# A nanobody against an archaeal arsenate reductase

The target, arsenate reductase (glutaredoxin) from Archaea: MKYYHNPRCSKSRQGLEFIPSNCKIILYLKEDVSADDYASILQRYDGNVLDLLRNQELPAKGVNFNSYRIDELAEFLTQNPIVLQRPILDDGESIIIGRPVENISTHLNI

The starting nanobody, numbered sequentially along its chain: QVQLQESGGGLVQAGGSLRLSCAASGSLDGIYMEGWYRQAPGKQRELVAAIIGGKYTAYANSVKGRFTISRDNAANTVYLQMNSLKPEDTAVYYCNVETAITEDTDAEYWGQGTQVTVSS

Predicted starting complex, target first:
Amino acid sequence: MKYYHNPRCSKSRQGLEFIPSNCKIILYLKEDVSADDYASILQRYDGNVLDLLRNQELPAKGVNFNSYRIDELAEFLTQNPIVLQRPILDDGESIIIGRPVENISTHLNI
Amino acid sequence: QVQLQESGGGLVQAGGSLRLSCAASGSLDGIYMEGWYRQAPGKQRELVAAIIGGKYTAYANSVKGRFTISRDNAANTVYLQMNSLKPEDTAVYYCNVETAITEDTDAEYWGQGTQVTVSS
């Protein structure tokens, strides 16, 4: 189980309250996340891949992400990790975006 | 305001140990992340270890299993126990604290750094 966390984001801090103590916390803005790890998130998300992107961020402005393959988007995220939506819970099967943060507690049956 | 004072750096032979300390003073409410970064000559500053939300710990892959971060709440001090030191651990080590000032305002504080030199 992995939790993609931005400590400066209040929703990311709120979602952390639901996370089991054995969960690996990934500080994706402070440590390198591989293109393969991003691609895995993008491929396994059950929804519109664009939900995983913060298109208001400067690197995302004017970019047509609909034209990107998954591998291109994963590479973009390695270079522009601020564009990744947060928080993200990866329980090994499902990708859950904690917006609203209750998506996490509902998924974990809390 | 938060003030951070690092100590415990020095010169040590490979395979040795050091313990870094970071004493915090000032307005300590709202701390949600605290930890250690390091910067070697010619490299970017990198995260070494962190305590997140007072509960979780995170480590860089290069130090995992060798370094341990801990906190003494009564002393408002964060420690980095560094075992099995290698020459590549040579760097200036910086203490860092992030706090929530208001719901919409955060602050980040840094110590001045302490030199760790590991000789072969």

Every structure here was computed, and every verdict on binding is a prediction drawn from a modelled interface, not a measurement.

## Methionine 33 to serine, glutamate 98 to glycine

We began with two mutations in the nanobody, and the pair ranked far lower than the start. Met33 in CDR1 had rested against the target's Pro7, Leu27 and Lys30, while Glu98 in CDR3 had formed salt bridges with its Arg8 and Lys30. With both side chains cut back, no reliable binding arrangement emerged.

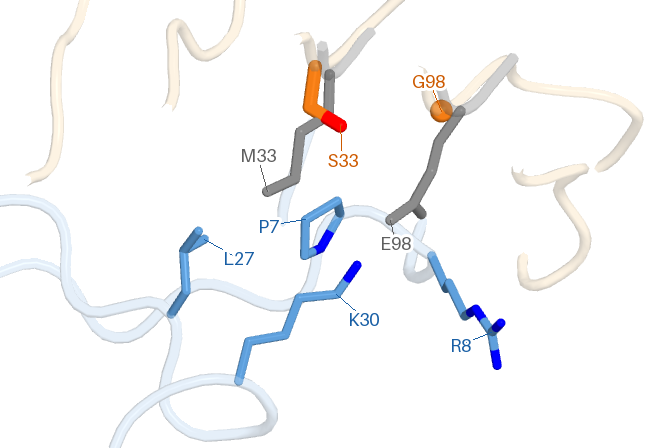
Methionine 33 to serine and glutamate 98 to glycine near target Pro7, Arg8, Leu27 and Lys30, with old side chains gray, new ones orange and target residues blue. Only one of the repeated predictions is pictured each time, with dashes for its possible hydrogen bonds; the text counts only contacts that most of the models share.

## Alanine 50 to phenylalanine, isoleucine 52 to arginine

These CDR2 mutations ranked far below the running best, still the starting design. Ala50 had grazed the target's Leu27, and Ile52 had packed against its Ile25 and Leu27. The variant could not be placed with confidence, perhaps because bulk and charge suited this greasy patch poorly.

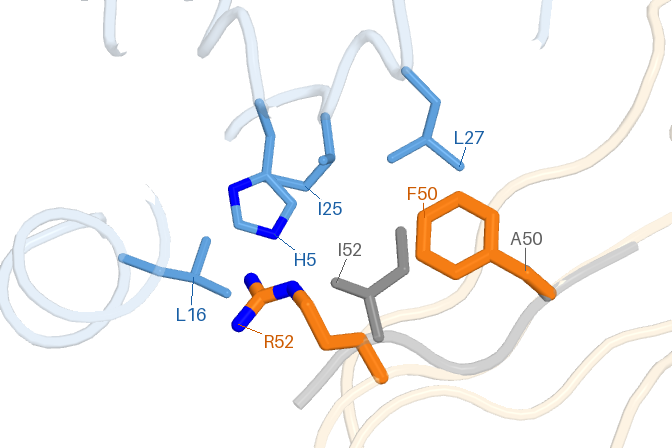
Alanine 50 to phenylalanine and isoleucine 52 to arginine, overlaid on the earlier pose near target His5, Leu16, Ile25 and Leu27.

## Tyrosine 32 to valine

Valine at this CDR1 position ranked higher and became the running best. It touched the target's Pro7 and Arg13 just as tyrosine had, while the nanobody's Tyr37 lost a hydrogen bond to target Lys30. The ring was apparently unnecessary, but the contacts did not explain the gain.

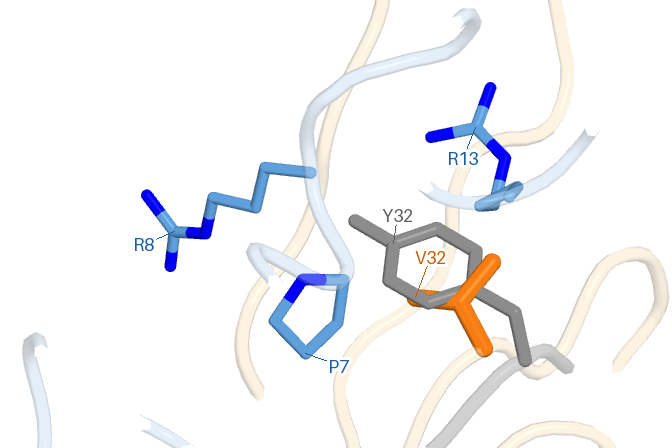
Tyrosine 32 to valine beside target Pro7, Arg8 and Arg13.

## Lysine 55 to arginine

This CDR2 mutation left the ranking about level and was not kept. Lysine had made no lasting contact, and arginine only brushed the target's Leu16, Glu17 and Ile19.

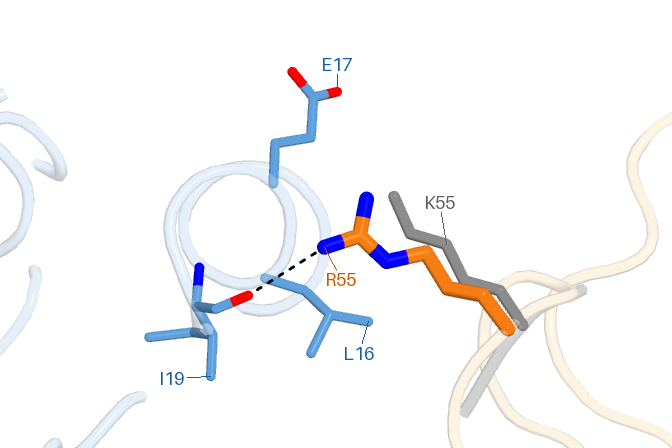
Lysine 55 to arginine beside target Leu16, Glu17 and Ile19.

## Tyrosine 56 to phenylalanine

Removing one hydroxyl from CDR2 gave a design that ranked higher, and we carried it forward. Tyrosine had hydrogen-bonded to the target's backbone at Leu16 and Ile19 and packed against Leu16 and Ile25. Phenylalanine gave up the bonds but also lay against Ile19, Pro20 and Ser21. Broad packing on this largely nonpolar surface seemed to be worth more.

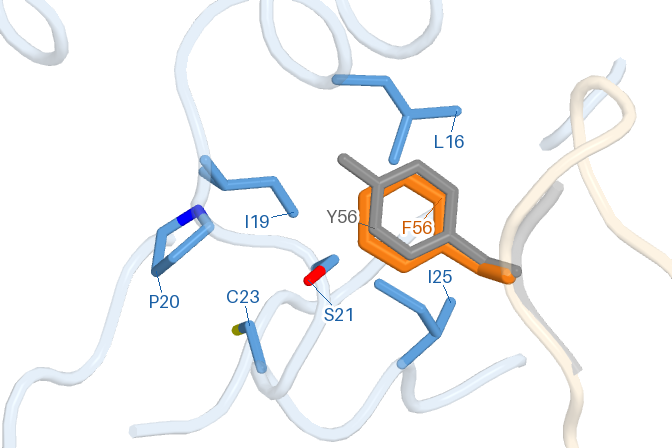
Tyrosine 56 to phenylalanine among target Leu16, Ile19, Pro20, Ser21 and Ile25.

## Phenylalanine 56 to valine, alanine 58 to methionine

Together, these ranked far lower than the running best. Of the ring's partners on the target, Val56 reached only Ile25. Met58 packed against target Leu27, which alanine had only skimmed, but that probably could not replace what the ring had covered.

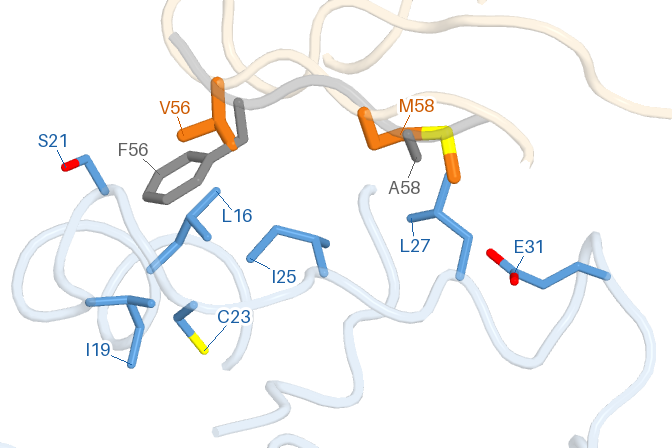
Phenylalanine 56 to valine and alanine 58 to methionine near target Leu16, Ile19, Ile25 and Leu27.

## Valine 32 to threonine, phenylalanine 56 to tyrosine

The next round's pair also ranked far lower. Thr32, shaped like valine but polar, kept the target's Arg13 and lost Pro7. Tyr56 recovered its backbone hydrogen bonds but no longer packed on target Ile19 and Pro20. We had already seen tyrosine trail phenylalanine here, so it likely explained part of the drop.

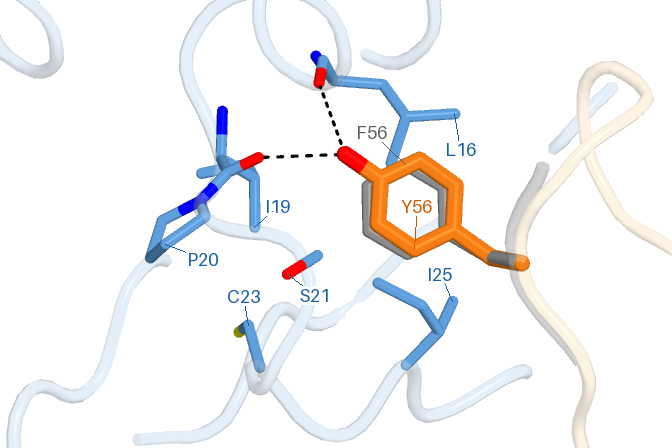
Phenylalanine 56 to tyrosine among target Leu16, Ile19, Pro20, Ser21 and Ile25.

## Valine 32 to threonine, phenylalanine 56 to tryptophan

With tryptophan as threonine's companion, the design ranked lower than the running best, though less severely. Trp56 kept all of phenylalanine's partners, and Thr32 again lost target Pro7. Comparing the two rounds suggested that tryptophan suited the site better than tyrosine, but we could not tell whether the remaining cost came from its bulk or from threonine.

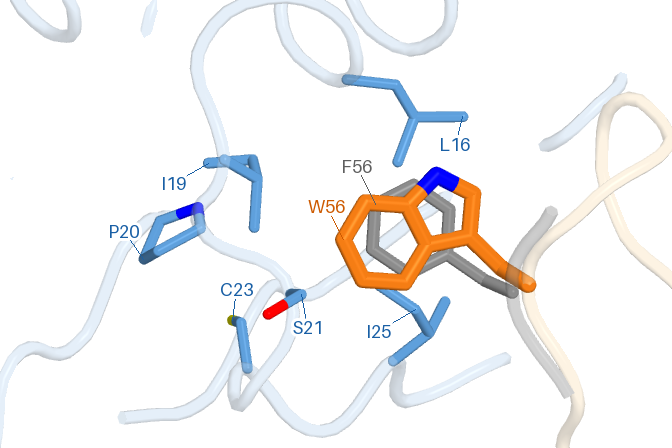
Phenylalanine 56 to tryptophan among target Leu16, Ile19, Pro20, Ser21 and Ile25.

## Phenylalanine 56 to isoleucine, glutamate 108 to phenylalanine

This combination ranked lower. Ile56 held only the target's Leu16, so a branched side chain again covered less than a ring. In CDR3, Phe108 replaced a salt bridge to target Arg8 with packing, and the backbone of the nanobody's Thr99 gained a hydrogen bond to that arginine. Either mutation could have been costly.

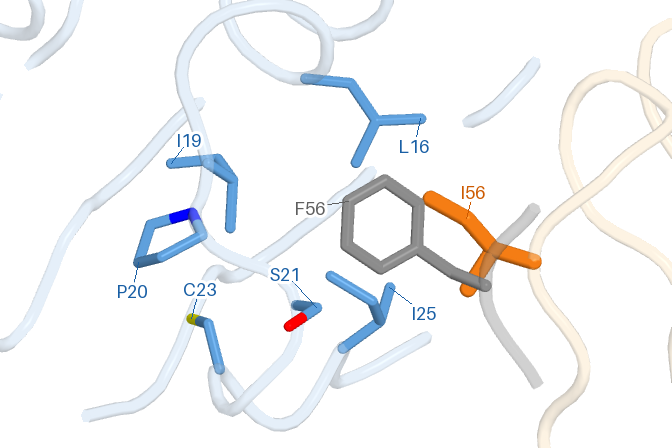
Phenylalanine 56 to isoleucine among target Leu16, Ile19, Pro20, Ser21 and Ile25.

## Phenylalanine 56 to tyrosine, glutamate 98 to leucine

Again the variant ranked below the running best. Tyr56 traded packing for hydrogen bonds as before, and Leu98 exchanged salt bridges to the target's Arg8 and Lys30 for packing on Pro7 and Arg8. The nanobody's Glu108 picked up a bridge to Lys30, while its Met33 lost touch with that lysine. Since tyrosine was already a handicap, leucine's own effect stayed unclear.

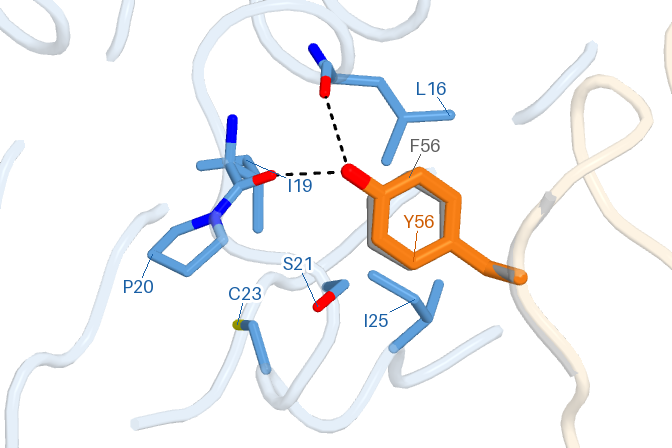
Phenylalanine 56 to tyrosine beside target Leu16, Ile19, Pro20, Ser21 and Ile25.

## Methionine 33 to leucine, alanine 58 to tyrosine

A higher rank made this pair part of the running best. Leu33 kept the target's Pro7 and Lys30 but let go of Leu27. Tyr58 lay against target Leu27 and Glu31, where alanine had only grazed Ile25 and Leu27, and the nanobody's framework Leu47 came to rest on Lys30. The wider contact may have helped, though neither mutation was tested alone.

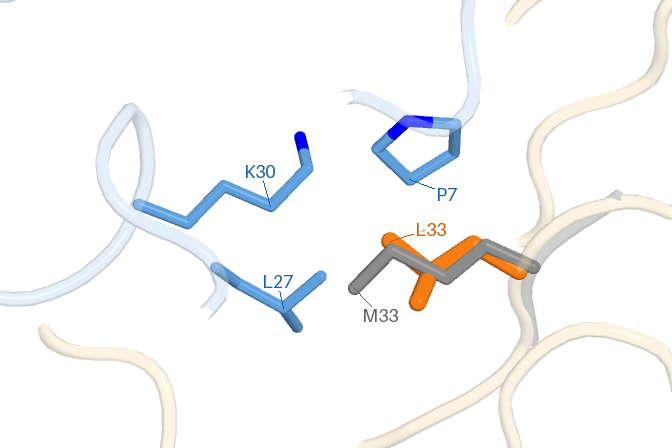
Methionine 33 to leucine beside target Pro7, Leu27 and Lys30.

## Isoleucine 52 to threonine, glutamate 98 to aspartate

The design with these two ranked lower. Thr52 left the target's Ile25 and Leu27 to touch and hydrogen-bond with His5, while Asp98 kept both salt bridges. Elsewhere on the nanobody, the Ala107 backbone bonded to target Arg8, and Leu47 lost Lys30. Plausibly, new polar contacts could not repay the lost hydrophobic packing.

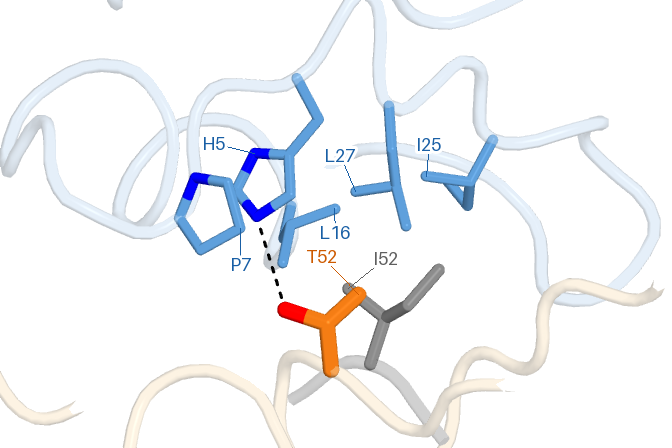
Isoleucine 52 to threonine near target His5, Ile25 and Leu27.

## Lysine 55 to arginine, aspartate 106 to valine

Arginine returned with a CDR3 mutation, and the two ranked higher, so both were kept. Where lysine had brushed the target, Arg55 hydrogen-bonded to the backbone of Leu16 and Ile19. Val106 gave up a salt bridge to target Arg8 but still packed against it, and the nanobody's Glu103 gained packing and backbone hydrogen bonds with target Ser10. Arginine alone had been neutral in an earlier design, so the gain may have needed valine or the intervening mutations.

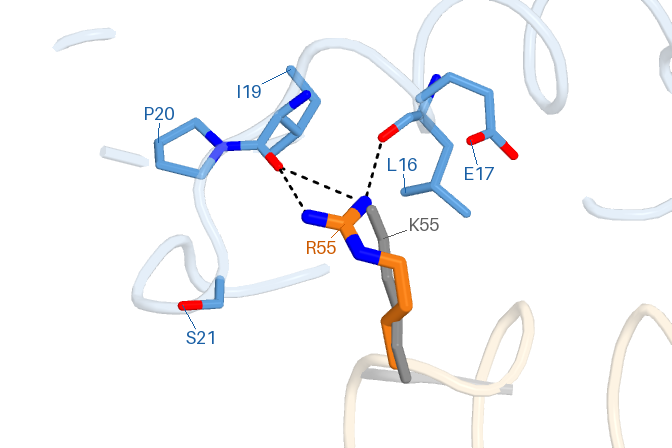
Lysine 55 to arginine beside target Leu16, Glu17 and Ile19.

## Glutamate 103 to methionine, glutamate 108 to aspartate

These CDR3 mutations ranked about even with the running best and were set aside. Met103 still touched the target's Ser10, but lost the hydrogen bonds there and gained a backbone-mediated one with Arg13. Asp108 kept the salt bridge to target Arg8, and the nanobody's Glu98 gained one to the same residue. Losses and gains may have cancelled.

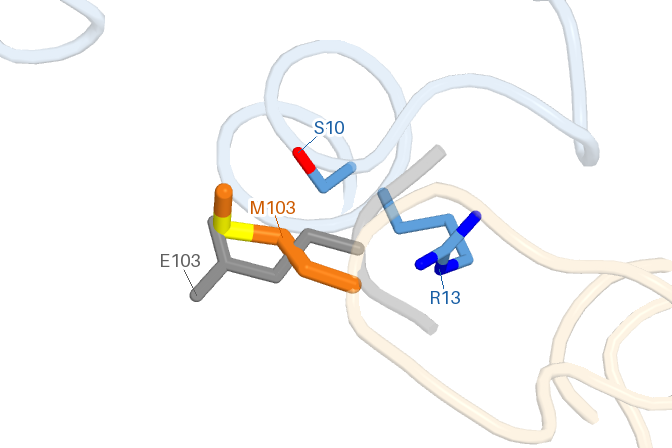
Glutamate 103 to methionine beside target Ser10 and Arg13.

## Isoleucine 52 to alanine, arginine 55 to lysine

Here the design ranked lower. Ala52 lost the target's Ile25 and Leu27 and only skimmed His5 and Leu16, while Lys55 lost arginine's hydrogen bonds and found no stable partner. The nanobody's Glu103 also dropped a hydrogen bond to target Ser10. A new salt bridge from its Asp104 to target Arg86 apparently did not compensate.

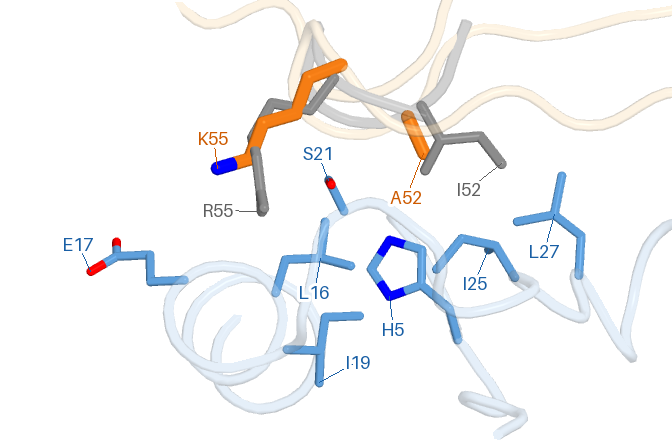
Isoleucine 52 to alanine and arginine 55 to lysine near target His5, Leu16, Ile19, Ile25 and Leu27.

## Leucine 33 to glutamate, arginine 55 to tyrosine

This variant ranked far below the running best. Glu33 kept the target's Pro7 and Lys30 and even added a salt bridge to the lysine. Tyr55 touched target Ser21 but lost the backbone hydrogen bonds. That loss, or the cost of burying a charge beside proline, may have outweighed the bridge.

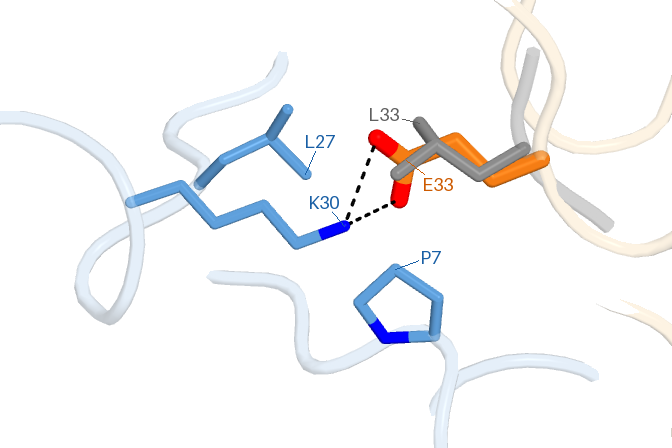
Leucine 33 to glutamate beside target Pro7, Leu27 and Lys30.

## Leucine 33 to valine

Valine made no real difference to the rank, so leucine stayed. Val33 still packed on the target's Pro7, but both it and the nanobody's Leu47 lost Lys30. Packing against that lysine therefore seemed dispensable.

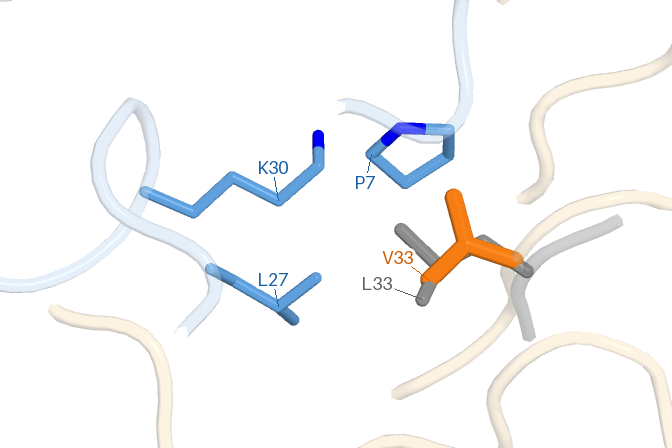
Leucine 33 to valine beside target Pro7, Leu27 and Lys30.

## What this target wants from a binder

The best design overall carried Val32, Leu33, Arg55, Phe56, Tyr58 and Val106. It ranked far higher than the start, with a confidently predicted interface.

Its sequence: QVQLQESGGGLVQAGGSLRLSCAASGSLDGIVLEGWYRQAPGKQRELVAAIIGGRFTYYANSVKGRFTISRDNAANTVYLQMNSLKPEDTAVYYCNVETAITEDTVAEYWGQGTQVTVSS

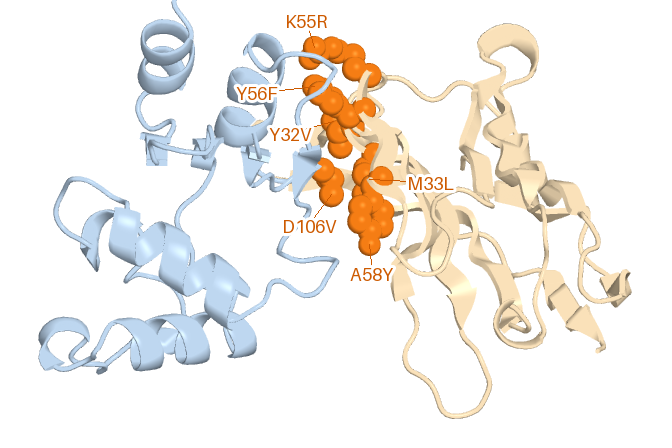
The final complex, with the target pale blue, the nanobody pale orange and side chains that differ from the start as orange spheres.

So what did the predictions favor? The clearest preference was for phenylalanine at nanobody position 56, spread over the target's Leu16, Ile19, Pro20, Ser21 and Ile25. Around it, they favored Ile52 on target Ile25 and Leu27, and compact nonpolar side chains at 32 and 33 against target Pro7. Arg55, bonded to the target's backbone, and Tyr58, against its Glu31, belonged to successful pairs, so their separate worth remained uncertain.

In CDR3, the favored design paired Glu98 with target Lys30 and Glu108 with target Arg8, while Val106 packed on that arginine and Glu103 held target Ser10. Methionine at 103 with aspartate at 108 did about as well.

The predictions argued against tyrosine at 56 and, always in combination with other mutations, against branched side chains there, small or charged ones at 52, and polar ones at 32 or 33. An extra hydrogen bond or salt bridge seldom appeared to repay lost packing on the target's hydrophobic patch.